An exposed loop of methionines and aromatic rings, set beside strands that mix lysines with hydrophobic residues, poses a double problem: a binder has to cover greasy side chains while accommodating the charges between them. The site considered here belonged to a DUF538 domain-containing protein from land plants (Embryophyta), and the binder was an antibody Fv. All structures and binding effects came from computation rather than measurement.

Target: MAEKQGAIVKKGHEEGLKMATSLLEEFGLPLGLLPLANVIEVGFVRATGYMWIMQEKKVEHDFKMISKLVGYSCDINGYIEKKRIKKLSGVKAKEFMMWPPVSEIKVDEAAPGKIHFKSLAGITKTFPVEAFALGQ

Starting Fv: VH: QVKLQQSGAEFVKAGASVKLSCKTSGYNFLRHDIHWVKQSPGQGLEWIGEIIPGVGEANYNQKFKGKATLTVDKSSSTAYMHLNSLTSEDSAVYYCTSYYEPDFSWGQGTTVTVSS VL: DIELTQSPLSLPVSLGDQASISCTSSQSLLLDGGDSSLHWYLQKPGQSPKLLIYTVSKRFSGVPDRFSGSGSGTDFTLKISRVEAADLGIYFCSQLSFGPITFGGGTKLEIK

Numbering is sequential along each chain. Binder residues carry VH or VL, and unprefixed residues belong to the target. Each round was compared with the parent, the best design up to then.

In round 1, the predicted grip of the VH R31N+H35F+G54P and VL F98M variant loosened. At VH 31 in CDR-H1, asparagine kept the hydrogen bond to S67 but lost arginine's salt bridge to D62, a plausible cost. VH F35 and VL M98 retained contact with F96 and A121 respectively, while VH P54 settled against M65 and I66. No substitution could be blamed individually.

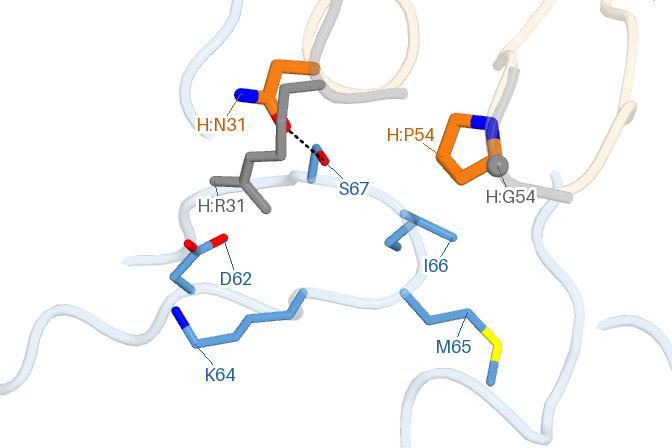
VH R31N and G54P near target D62, M65, I66 and S67, with old side chains gray, new ones orange and target residues blue. Each close-up shows one of several predicted models, with close polar atoms joined by dashes; the text goes by what most predictions agree on, which may be fewer bonds.

In round 2, given VH E50Q and VL L31I+S37R+F98L, the Fv was expected to bind far worse. No reliable complex emerged, so the new contacts were unknown. In the parent, VH E50 paired with K125, VL L31 and S37 lay against M98, and VL F98 touched A121. Neutralizing the acid or crowding M98 with arginine might have been responsible.

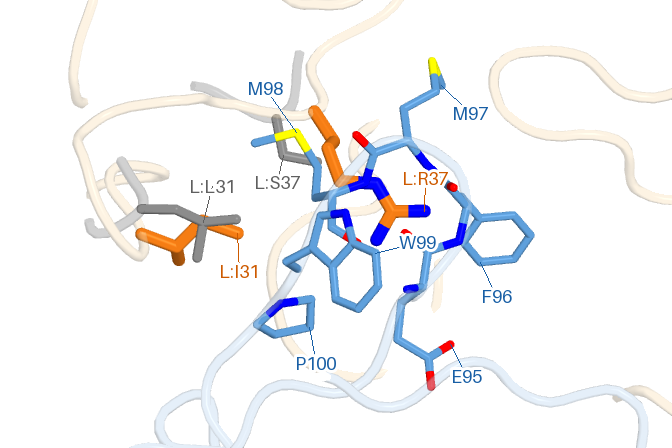
VL S37R and L31I, overlaid on the parent's pose, beside target E95 through P100.

In round 3, incorporating VH E57F and VL S97I boosted predicted affinity. VH 57 in CDR-H2 surrendered a salt bridge to K114, but its new ring lay across K114, T126, F127 and P128. In CDR-L3, serine had touched only M98, whereas isoleucine also reached E95, F96 and P100. Broader nonpolar burial apparently outweighed the ion pair, and this variant became the parent.

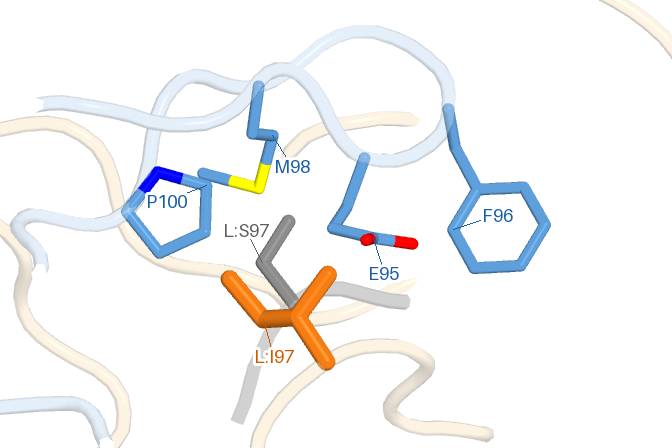
VL S97I with target E95, F96, M98 and P100.

In round 4, the modelled grip of the VH L30Y and VL I97F variant slackened. VH 30 still hydrogen-bonded to S67 through its backbone. The ring at VL 97 exchanged P100 for I123, and neighbouring VL L31 also lost P100, suggesting that extra bulk disturbed the fit. The parent was kept.

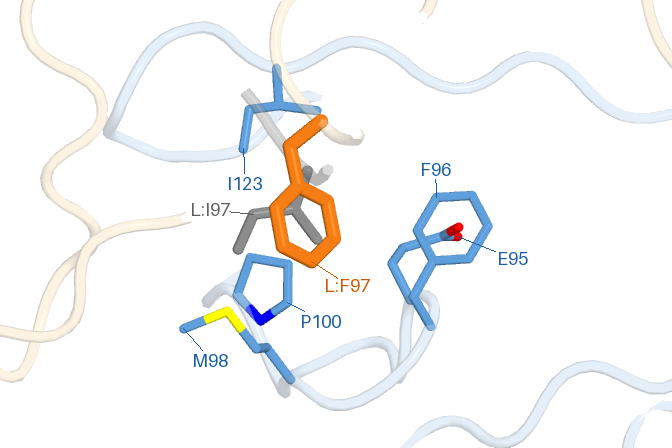
VL I97F among target E95, F96, M98, P100 and I123.

In round 5, an Fv given VH F57V and VL L31Y+Y54F+I97R was predicted to bind much worse. Its placement was too uncertain to read contacts from. The substitutions removed the ring covering P128, altered side chains facing M97 and M98, and put a charge where isoleucine had met F96. Their separate costs were unresolved.

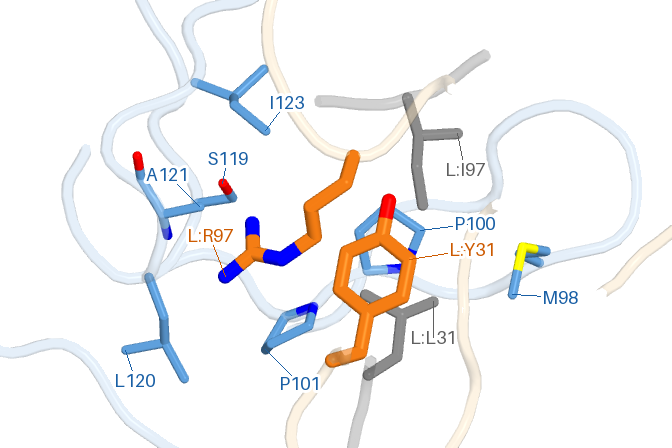
VL I97R and L31Y, overlaid on the parent's pose, near target M98, P100, L120 and I123.

In round 6, incorporating VH E101D and VL L31Y left computed affinity essentially unaltered. The shorter acid in CDR-H3 held its salt bridge to K94 but lost M97. The CDR-L1 tyrosine added W99 to leucine's contacts with M98 and P100, and VL D32 paired with K92. Gains and losses may have cancelled, and neither substitution was retained.

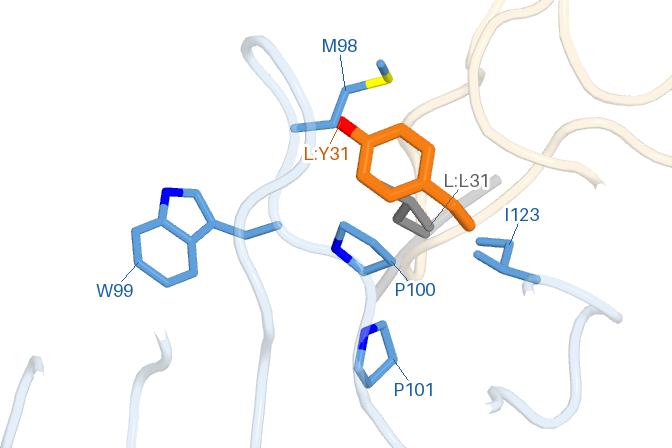
VL L31Y beside target M98, W99, P100 and P101.

In round 7, the predicted grip of the VH Y99M and VL L96H variant loosened sharply. VH Y99 in CDR-H3 had covered F96 and M97, but methionine held no lasting contact. At VL 96, the more polar histidine still met F96, while VH H35 lost it. Disrupting the enclosure around this exposed ring was probably costly.

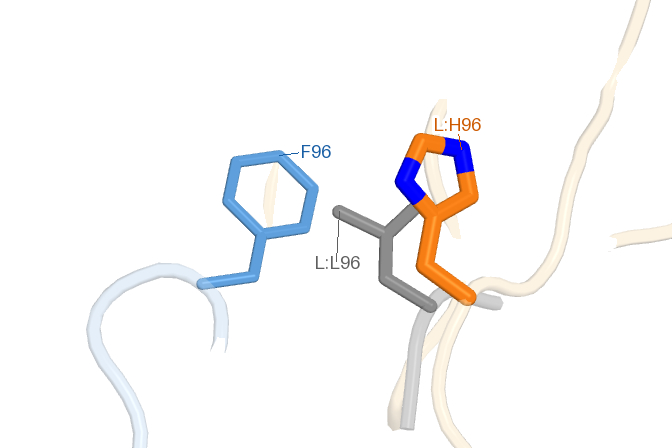
VL L96H next to target F96.

In round 8, with VH F57V and VL D35Y+G99K, the Fv was expected to bind far more weakly. Valine only grazed T126 and P128, leaving most of the phenylalanine's patch uncovered. VL Y35 gained M98, and VL K99 formed a salt bridge to E95 but sat near the like charge of K125. Lost burial and repulsion were both plausible causes, and the round 3 parent remained.

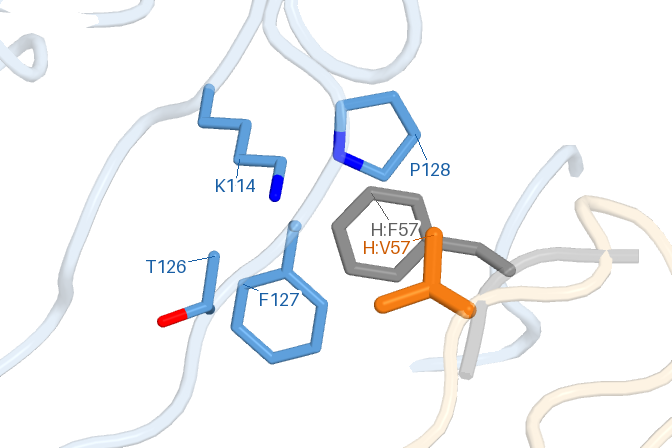
VH F57V facing target K114, T126, F127 and P128.

In round 9, incorporating VH P102D and VL L96Y+P100H raised predicted affinity. VH D102 made fuller contact with M97, and VL Y96 set a ring against F96. Where proline had held nothing, VL H100 touched I123 and hydrogen-bonded to the T124 backbone. The pose also shifted: VH D33 gained a salt bridge to K125 and VL I2 reached A121 and I123, while VH E101 released K94 and VL I97 left E95 and F96. The benefit could not be divided among the substitutions, and all were carried forward.

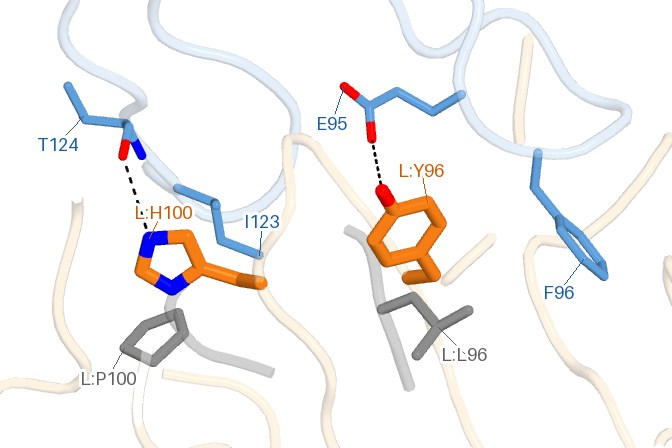
VL L96Y and P100H with target E95, F96, I123 and T124.

In round 10, the computed grip of the VH I52T+G54P variant weakened. Isoleucine in CDR-H2 had bridged I66 and F127, but the smaller, polar threonine reached only I66. Proline's closer contact with M65 apparently did not compensate, or its rigidity carried a cost of its own.

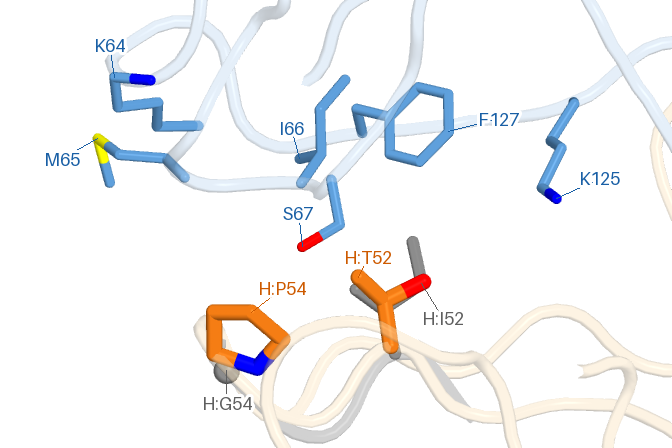
VH I52T and G54P near target M65, I66 and F127.

In round 11, an Fv given VH G54N and VL L30E was predicted to bind better. Glycine had merely brushed M65, whereas asparagine hydrogen-bonded to its backbone, although VH V55 lost I66. VL 30 stayed marginal to L120 before and after. The hydrogen bond was the likelier explanation, and both substitutions entered the parent.

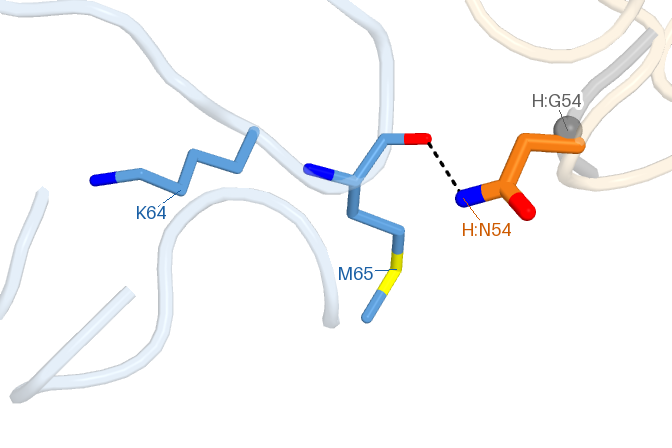
VH G54N beside target K64 and M65.

In round 12, incorporating VH Y99L+F104M and VL F98I reduced modelled affinity. Both VH replacements still touched F96, but leucine lost M97 and tyrosine's hydrogen bond to the F96 backbone. In this parent, VL F98 in CDR-L3 nestled among A93, P100, V102, F117, K118, S119 and K125, of which isoleucine kept only P100, S119 and K125. The aromatic rings seemed to fill these spaces more completely.

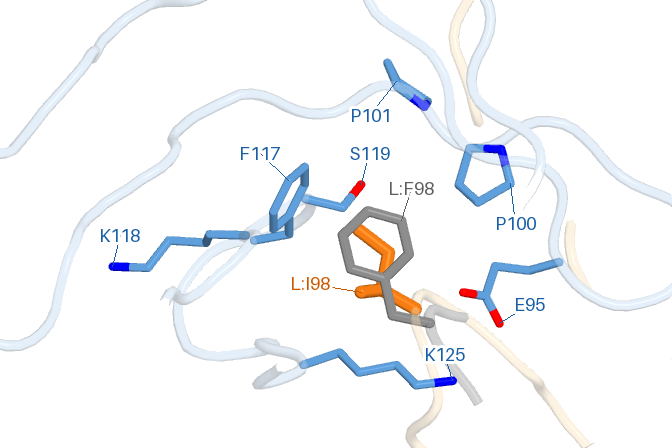
VL F98I among target P100, F117, K118, S119 and K125.

In round 13, the predicted grip of the VH I52V and VL F98D variant loosened. Valine, like threonine earlier, kept I66 but fell short of F127, pointing to a need for length. Aspartate touched only S119 and I123, vacating a largely nonpolar pocket ill suited to a carboxylate. VH D33 also lost its salt bridge to K125. The round 11 parent stood.

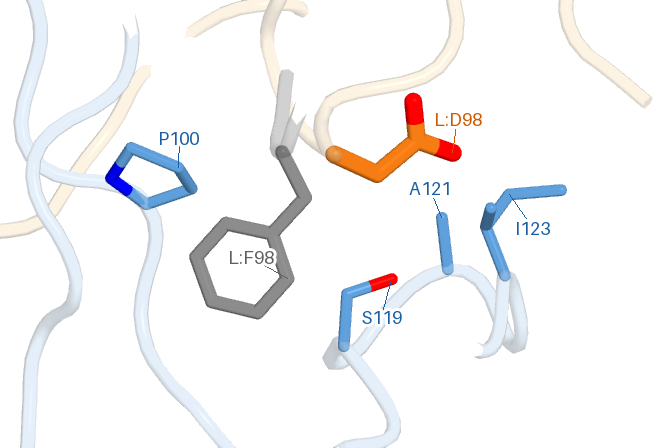
VL F98D near target P100, S119, A121 and I123, with the parent overlaid on the variant's pose.

In round 14, given VL L31F+G33N+D35Q+F60T, the Fv was expected to bind better. VL F31 added W99 and P101 to leucine's contacts with M98, P100 and L120. VL Q35, replacing an aspartate with no stable partner, lay against M98 and hydrogen-bonded to the backbones of M97 and W99. VL N33 only skimmed W99, and VL 60 stayed clear of the target. The ring and the glutamine probably supplied the gain, though neither was tested alone, and all were kept.

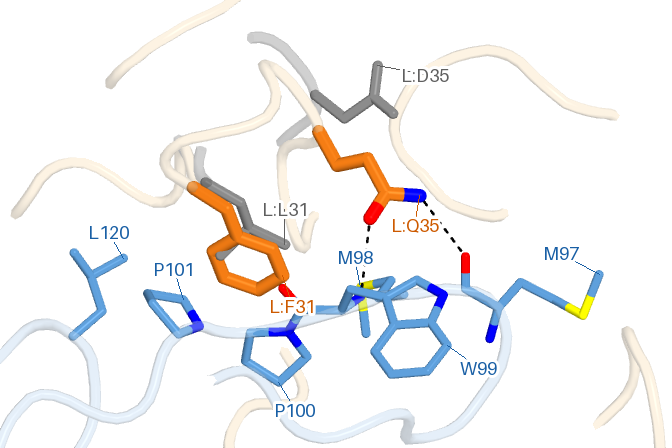
VL L31F and D35Q along target M97, M98, W99, P100, P101 and L120.

That variant was the best overall, with a confidently modelled interface and far better predicted binding than the start. It combined VH G54N+E57F+P102D with VL L30E+L31F+G33N+D35Q+F60T+L96Y+S97I+P100H.

Final Fv: VH: QVKLQQSGAEFVKAGASVKLSCKTSGYNFLRHDIHWVKQSPGQGLEWIGEIIPNVGFANYNQKFKGKATLTVDKSSSTAYMHLNSLTSEDSAVYYCTSYYEDDFSWGQGTTVTVSS VL: DIELTQSPLSLPVSLGDQASISCTSSQSLEFDNGQSSLHWYLQKPGQSPKLLIYTVSKRTSGVPDRFSGSGSGTDFTLKISRVEAADLGIYFCSQYIFGHITFGGGTKLEIK

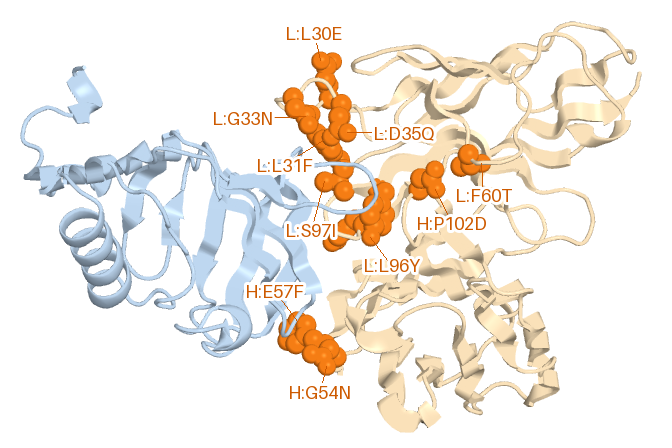
The final complex, with the target pale blue, the binder pale orange and side chains differing from the start as orange spheres.

Taken together, the predictions favored aromatic cover for this target: VH Y99, VH F104 and VL Y96 around F96, VL F31 along M98 to P101, VL F98 in the pocket by F117, and VH F57 over T126 to P128. Isoleucine suited VH 52, spanning I66 and F127, and VL 97, finally beside L120 and I123. Polar side chains at VH 54, VL 35 and VL 100 were favored where they met exposed backbone. Complementary charges persisted, with VH R31 facing D62, VH D33 facing K68 and K125, and VH E50 facing K125.

The predictions argued against shrinking VH 52 or VH 57, giving up the rings at VH 99 or VL 98, placing charge at VL 97 or VL 98, and bringing a lysine near K125. Since every round changed several residues together, these remained inferred preferences.